# Designing a minibinder against a methylated-DNA–protein-cysteine methyltransferase

The target was methylated-DNA--[protein]-cysteine S-methyltransferase from Pseudomonadota.

Target sequence: MPTALSPITPILKLPVCVLGVRWAESAIEEILFLPPGTPLQATQHALGDLFHREIAHYLAQPEYVMTLPLLKRGTAFQNRVWAEISATPAGRTCTYGDIAQRLDSAPRAVGQACGANPFPVVVPCHRVVGKQSLGGFAKQTTDWLIQTKQWLLAREAGN

Starting binder sequence: DIVRAFLRAAARGEYPLFYISRAAVYALRRESGSLADARRAVERVVERFLENSPGIDPDELERIARRVLRRARREVRRRR

Co-folded model of the target and the binder:
Amino acid sequence: MPTALSPITPILKLPVCVLGVRWAESAIEEILFLPPGTPLQATQHALGDLFHREIAHYLAQPEYVMTLPLLKRGTAFQNRVWAEISATPAGRTCTYGDIAQRLDSAPRAVGQACGANPFPVVVPCHRVVGKQSLGGFAKQTTDWLIQTKQWLLAREAGN
Amino acid sequence: DIVRAFLRAAARGEYPLFYISRAAVYALRRESGSLADARRAVERVVERFLENSPGIDPDELERIARRVLRRARREVRRRR
């Protein structure tokens, strides 16, 4: 089991947040939302240019399918939830209850798995919403995280 | 079953099956989505894997693409 410390590299500025990445040797270990204003860091990682290109394509055409290599993460249940999320196309949403029903589970357990998503944007957890509201995002309900969810959804709907 | 293929791929770290399956699903879920659209989407993703991941076996990618498109064909027939 690899236990090497993987620092967060703030790599890409968006209008509402900064995207950070933890690198593994030949894959992405984690993608994170960081507060707006977080200073960027240059990276020499082999996947750095690929990350920028794939995200730029997605932002220009939200239906673009990114091909970023991802480190294997998560429990069997988490991966079932992340699979259901990933089947929801850009411009569409689903609810925690919808996923829970498909998986014979409960919305609270689905919400916990959504919050544990280590690859936001690529696994598009921003497309999962509550029945009456956006719900939480990235395990929190801070203003800039909710604005990030809103920004991603609005961008996908504009196509 | 494309979702079930994703579940198996995620559990085994099989990134090509994950992304190729998603490309086909997205193409089929468009308003006028067709098998031809799914084939084009899958071909574009395969090309990007060949460009971006030099360690991937091209024959393995082709086998995965054929398997995904076979499933997409069944989904198109089921809609009729």
């Amino acid at each position: 089991m690899p236990t090497a410390l993987s620092p967060i590299t703030p790599i890409l500025k968006l209008p509402v947040c900064v995207l950070g990445v933890r690198w593994a040797e030949s894959a992405i270990e984690e993608i994170l939302f960081l507060p707006p204003g977080t200073p960027l860091q240059a990276t020499q990682h082999a996947l750095g240019d690929l990350f920028h290109r794939e995200i730029a394509h997605y932002l220009a055409q939200p239906e673009y399918v990114m091909t970023l290599p991802l480190l294997k993460r998560g429990t069997a249940f988490q991966n079932r939830v992340w699979a259901e999320i990933s089947a929801t196309p850009a411009g569409r949403t689903c609810t925690y209850g919808d996923i829970a029903q498909r998986l014979d589970s409960a919305p609270r357990a689905v919400g916990q798995a959504c919050g544990a998503n280590p690859f936001p944007v690529v696994v598009p957890c921003h497309r999962v919403v509550g029945k009456q509201s956006l719900g939480g995002f990235a395990k929190q309900t801070t203003d800039w995280l909710i604005q990030t969810k809103q920004w991603l959804l609005a961008r996908e709907a504009g196509n | 079953d494309i979702v079930r293929a994703f579940l198996r791929a995620a559990a085994r770290g099989e990134y090509p099956l994950f992304y190729i399956s998603r490309a086909a699903v997205y193409a089929l879920r468009r308003e006028s989505g067709s098998l031809a659209d799914a084939r084009r989407a899958v071909e574009r993703v395969v090309e990007r894997f060949l460009e971006n991941s030099p360690g991937i076996d091209p024959d393995e990618l082709e086998r995965i693409a054929r398997r995904v498109l076979r499933r997409a064909r069944r989904e198109v027939r089921r809609r009729r």

All structures and binding effects described here are model predictions, and experiments might show something different.

## The binder's periphery

The first candidate, R79E, had weaker predicted binding than the starting design. Binder Arg79, in helix 4, had made no lasting contact with the target, yet with glutamate there the binder could not be placed reliably. Reversing the charge may have mattered indirectly, but the contacts offered no explanation.

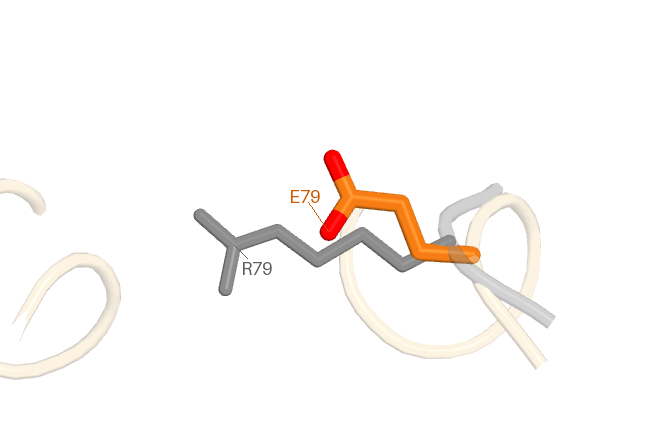
R79E laid onto the earlier pose, with the old side chain gray and the new one orange; target residues, blue in the close-ups, are too distant to appear here. Only one of the repeated predictions is pictured each time, with dashes for its possible hydrogen bonds; only those that persist from model to model count as bonds in the text.

A11R also reduced predicted binding. Binder Ala11, in helix 1, had only grazed target Lys72, and the arginine version had no dependable pose. A long, positive side chain was plausibly a poor neighbor for that lysine.

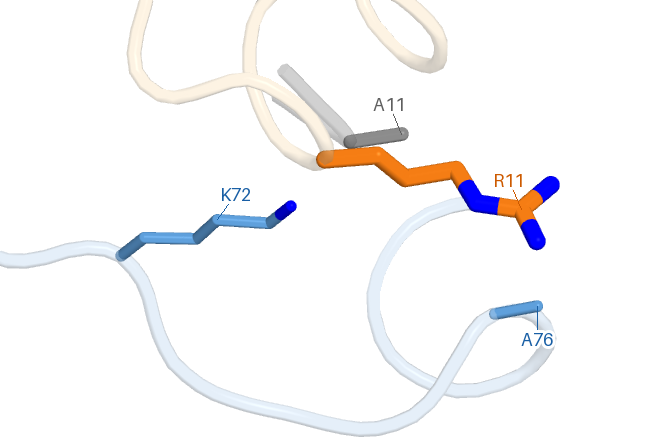
A11R with target Lys72 and Ala76.

With S53N, predicted binding was weaker. Binder Ser53, in the loop after helix 3, had no persistent target partner, and the variant's placement was too uncertain to reveal a cause. The starting design remained the working design.

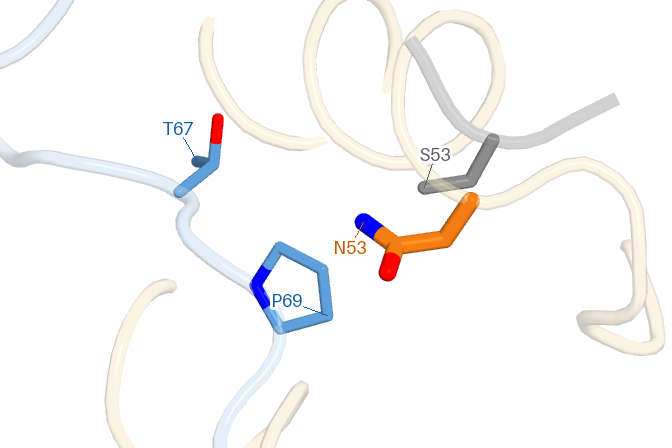
S53N with target Thr67 and Pro69.

## Helices 1 and 3 against the target

The next candidate combined F6M, A11V and F49L, and predicted binding was much stronger. In binder helix 1, Phe6 had only brushed target Ala83 and Ser86, whereas the flexible Met6 settled against Ser86 and Ala87. Val11 reached target Ala76, a small nonpolar partner suited to a short aliphatic side chain. In helix 3, Leu49 rested on target Thr67, as phenylalanine had.

Elsewhere, binder Val25 met target Ala87 and binder Asn52 gained a hydrogen bond to Thr67, although binder Arg22 now sat near the like charge of target Arg127. This candidate could not show which edit mattered most, and all three entered the working design.

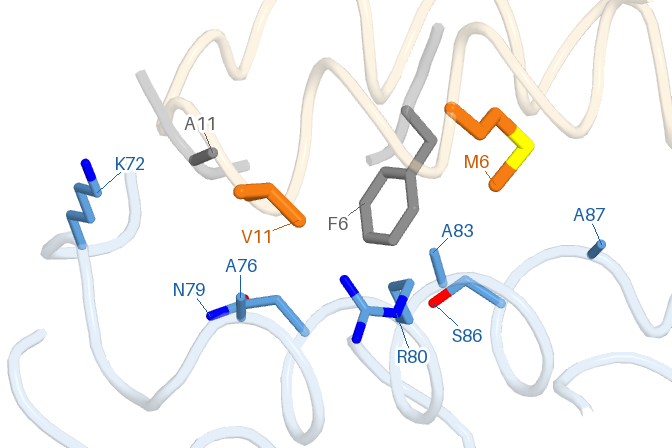
F6M and A11V with target Lys72, Ala76, Ala83, Ser86 and Ala87.

Pairing V11Y with L49H greatly reduced predicted binding. Binder Tyr11 lost valine's contact with target Ala76 and found no regular replacement, while His49 still lay against Thr67. Binder Arg22 also stopped leaning on target Ser86. Either ring might have fitted poorly where an aliphatic side chain had been.

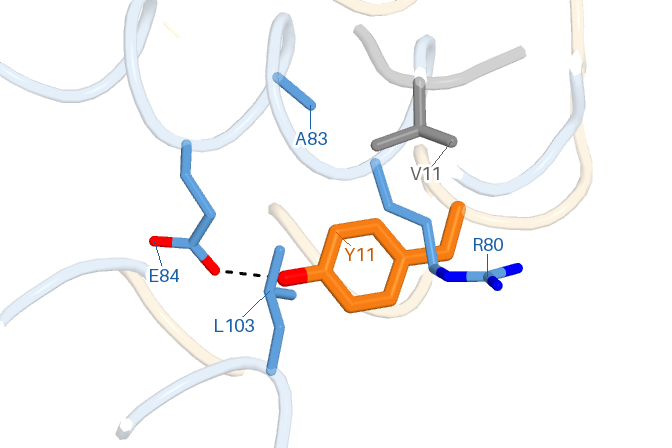
V11Y with target Arg80, Ala83, Glu84 and Leu103, the old binder laid onto the new pose.

L49N alone made predicted binding far weaker. Binder Leu49 had covered target Thr67, and with asparagine no trustworthy pose emerged. Since the two side chains are similar in size, the loss suggested a need for nonpolar surface, perhaps against the threonine's methyl group or within the binder's own core.

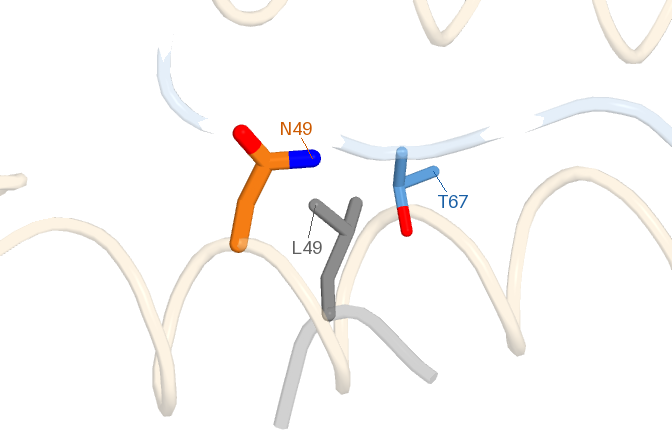
L49N with target Thr67.

## Helix 2 and the neighboring face of helix 3

Predicted binding fell sharply when V11A, Y19F and V25F were made together. Binder Ala11 no longer reached target Ala76. In helix 2, Tyr19 had lain across target Val65, Met66, Thr67, Leu68 and Val122, hydrogen-bonding to the Leu68 backbone. Phenylalanine, lacking the hydroxyl, lost that bond and the Val65 contact. Phe25 still touched target Ala87, but the binder shifted, pulling its Met6 off Ser86 and Ala87 and its Leu7 off Arg80. No one edit could be blamed.

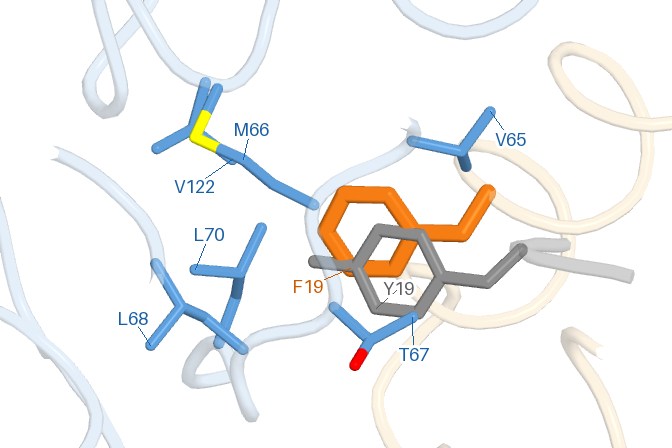
Y19F with target Val65, Met66, Thr67, Leu68 and Val122.

A candidate carrying A10V, V25T and Y26G had much weaker predicted binding. Binder Ala10 had sat against target Asn79, and Val25 against Ala87. Binder Tyr26 had spanned target Val65, Ala87, Thr88 and Pro89, with hydrogen bonds to Arg127 and the Ser86 backbone. The variant could not be positioned with certainty. Glycine removes the whole ring and destabilizes helices, making it a likely contributor, though the added bulk at position 10 and polarity at 25 could also have hurt.

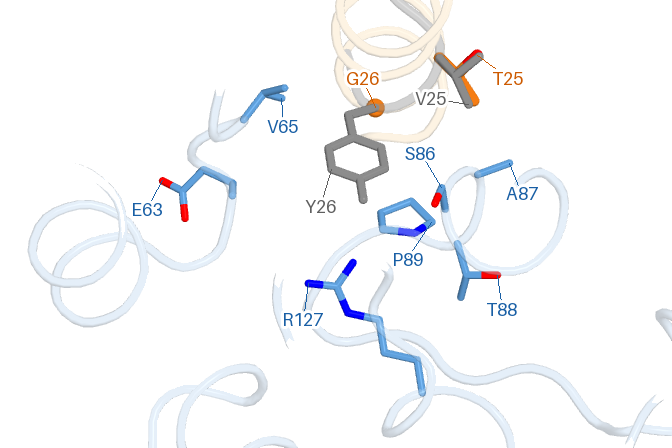
Y26G and V25T laid onto the earlier pose, with target Val65, Ser86, Ala87, Pro89 and Arg127.

L49F, which restored the original residue, greatly reduced predicted binding. Binder Phe49 still met target Thr67, but in helix 1 Met6 lost target Ala87 and Val11 lost Ala76. The larger ring may have changed how the binder's helices sat together. This reversal indicated that leucine had contributed to the earlier three-edit gain.

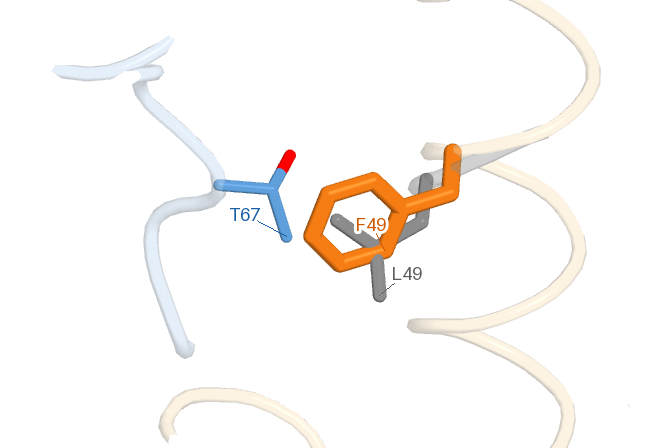
L49F with target Thr67.

After R22E, predicted binding was far weaker. Binder Arg22, in helix 2, had rested on target Ser86 and hydrogen-bonded to the backbones of Ser86 and Val122, despite lying near Arg127. Glutamate might have seemed a better match for that positive neighbor, but it is shorter and cannot donate hydrogen bonds to backbone carbonyls. The variant had no reliable pose, so those bonds probably outweighed any repulsion.

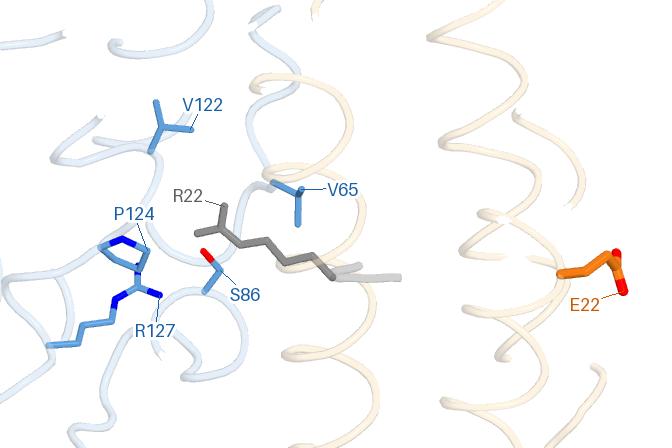
R22E laid onto the earlier pose, with target Ser86, Val122 and Arg127.

Y19F with V45L also produced a large drop in predicted binding. The edits removed the binder hydroxyl that had bonded to the target's Leu68 backbone and enlarged Val45, which had touched target Val65 from helix 3. The resulting placement was uncertain. Both candidates containing Y19F had fared badly, hinting that the hydroxyl mattered, but neither tested it alone.

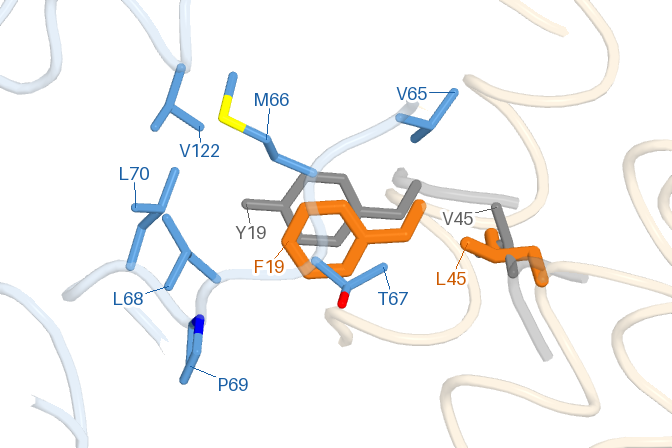
Y19F and V45L with target Val65, Thr67, Leu68 and Val122.

## The binder's loops and the helix 2 contacts

E31S reduced predicted binding. In the binder loop after helix 2, both glutamate and serine only skimmed target Arg92, though the edit may have removed a loose charge attraction. Farther away, binder Leu7 gained target Glu84, Tyr15 traded Pro69 for Leu70, and Tyr19 lost Val122. These scattered changes gave no clear explanation.

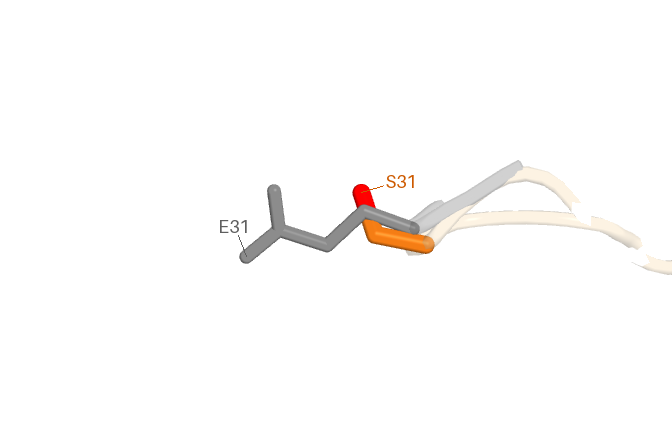
E31S, with no target residue near enough to be drawn.

S53N was then tried on the current working design, and predicted binding improved. Where serine had lacked a partner, binder Asn53 hydrogen-bonded to the backbone of target Thr67 and lay against Pro69. Its longer amide side chain apparently bridged the gap to this target loop. Binder Val11 lost target Ala76, and binder Arg29 lost Pro89 and a backbone hydrogen bond to Arg92, but the edit was kept. Since it had hurt the starting design, its value evidently depended on the intervening changes at positions 6, 11 and 49.

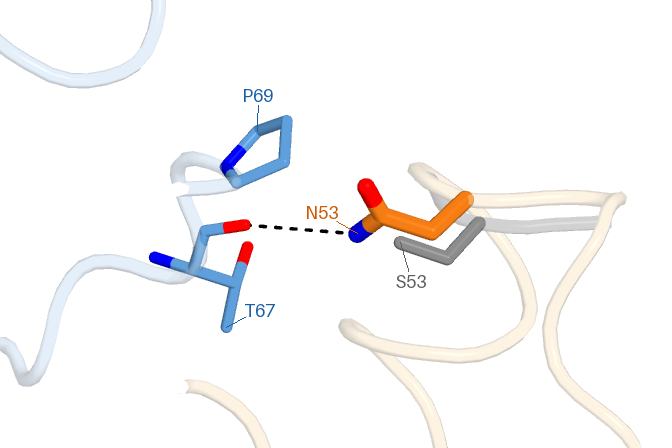
S53N with target Thr67 and Pro69.

Combining Y19V, R22N and Y26E left predicted binding much weaker. These binder positions lined one face of helix 2 and had supplied hydrogen bonds to the target backbone at Leu68, Val122 and Ser86, respectively. Shorter replacements were unlikely to reach the same partners or cover as much surface as the tyrosine rings. No convincing pose was found, and the individual effects could not be separated.

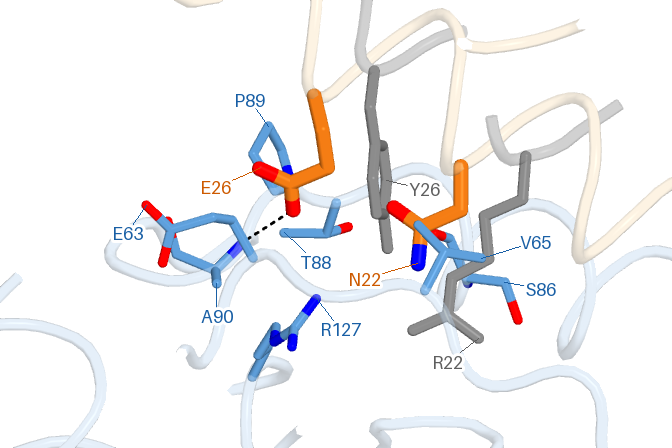
Y26E and R22N with target Val65, Ser86, Pro89 and Arg127.

## The target helix around Ala83

L7R together with Y15P gave stronger predicted binding. Binder Leu7 had lain against target Arg80 and Ala83. Arginine kept both contacts, reached Leu103 and formed a salt bridge with Glu84, its long stem and charged tip suiting this mixed surface. Pro15 gave up tyrosine's contacts with target Pro69 and Leu70, but sat near the start of helix 2, where proline is often tolerated.

Binder Val3 and Phe18 gained target Ala87 and Ala83, respectively, and Val11 recovered Ala76, while Tyr19 lost its packing with Val65, Met66 and Leu68. The salt bridge was a plausible source of the gain, although neither edit was isolated. Both joined the working design.

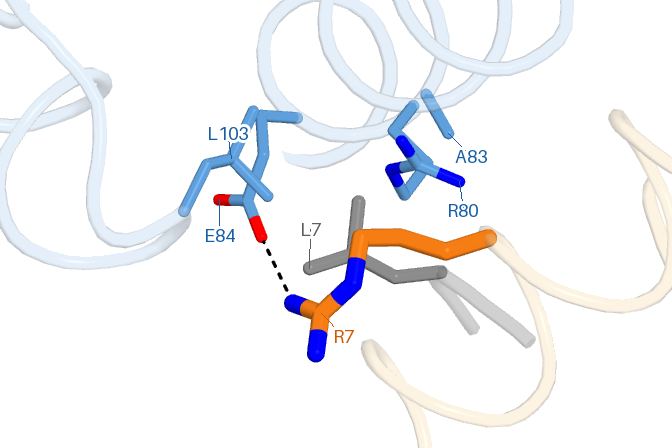
L7R with target Arg80, Ala83, Glu84 and Leu103.

V11R made predicted binding far weaker. Binder Arg11 formed a backbone hydrogen bond to target Lys72 but gave up valine's contact with Ala76, and the adjacent binder Ala10 lost Asn79. As with A11R, a long, positive side chain seemed ill suited to this small nonpolar site.

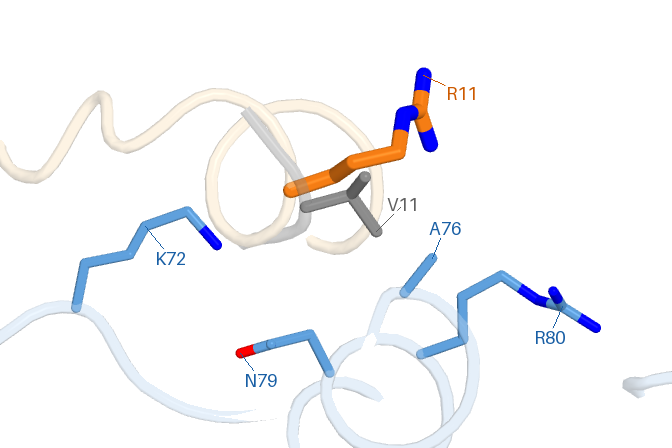
V11R with target Lys72, Ala76, Asn79 and Arg80.

With R12E, F18W and V25I, predicted binding was greatly reduced. Binder Arg12 had made only glancing contact with target Lys72, and glutamate found no lasting partner despite its opposite charge. Trp18 kept phenylalanine's contacts with target Ala83 and Ser86 and added Trp82 and Val123. Ile25 stayed on Ala87, and binder Tyr19 regained Met66. The broader interface did not account for the loss.

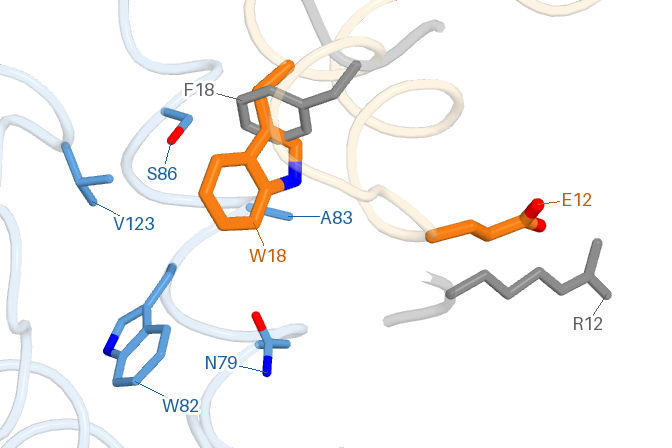
F18W and R12E with target Trp82, Ala83, Ser86 and Val123.

F18W by itself also gave much weaker predicted binding. Binder Trp18 touched target Ser86 and Val123 but not Ala83, while Tyr19 again reached Met66. This edit could therefore have been enough to cause the preceding loss. Tryptophan's larger ring probably fitted less well against the target helix, whichever extra neighbors it reached.

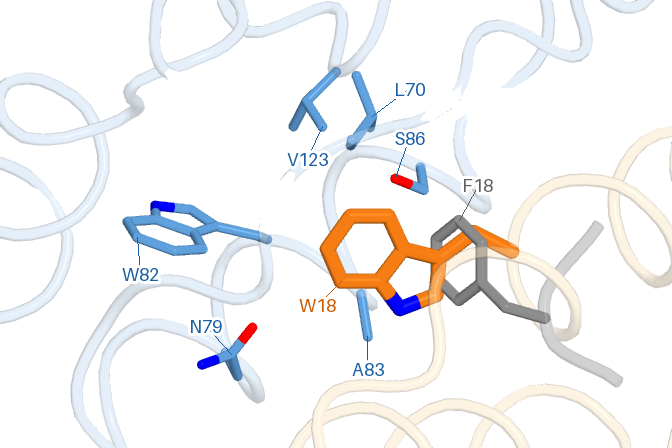
F18W with target Trp82, Ala83, Ser86 and Val123.

## The complex and the target's preferences

The best design carried F6M, L7R, A11V, Y15P, F49L and S53N. Its interface was modelled with confidence, and its predicted binding was much stronger than that of the starting design.

Final binder sequence: DIVRAMRRAAVRGEPPLFYISRAAVYALRRESGSLADARRAVERVVERLLENNPGIDPDELERIARRVLRRARREVRRRR

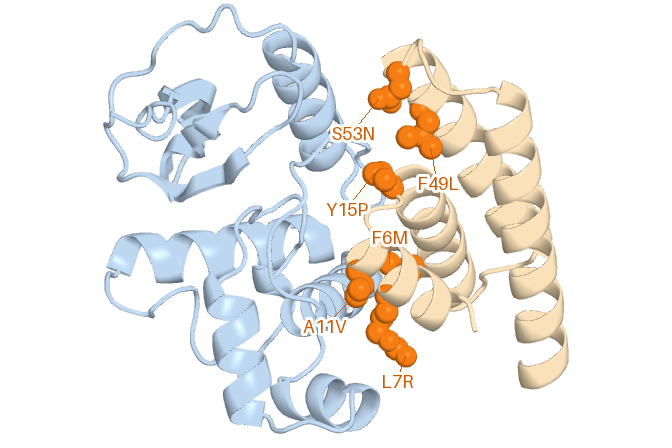
The whole final complex, with the target pale blue, the binder pale orange and the side chains that differ from the start as orange spheres.

The predictions favored a binder that covered the target helix from Ala76 to Ala87 and hydrogen-bonded to exposed backbone nearby. In binder helix 2, that meant Arg22 reaching target Ser86 and Val122, Phe18 against Ala83 and Ser86, and tyrosines at 19 and 26, bonding to Leu68 and to Ser86 and Arg127. The tyrosines were only ever changed alongside other residues, so their individual importance was less certain.

In helix 1, the predictions favored a small aliphatic residue at 11 facing target Ala76. Flexible Met6 on Ser86 and Ala87 and positive Arg7 paired with Glu84 both arrived in successful combinations. In helix 3, leucine at 49 suited target Thr67, while the untested Arg48 held a salt bridge to Glu54. Asparagine at 53 helped only after other edits, and its contacts did not persist in the final model.

The changes to avoid, on these predictions, were arginine at binder position 11, tryptophan at 18, glutamate at 22, and either an aromatic ring or a polar amide at 49. Side chains of the right size that preserved hydrogen bonds to the target backbone fared better than added bulk or simple charge matching.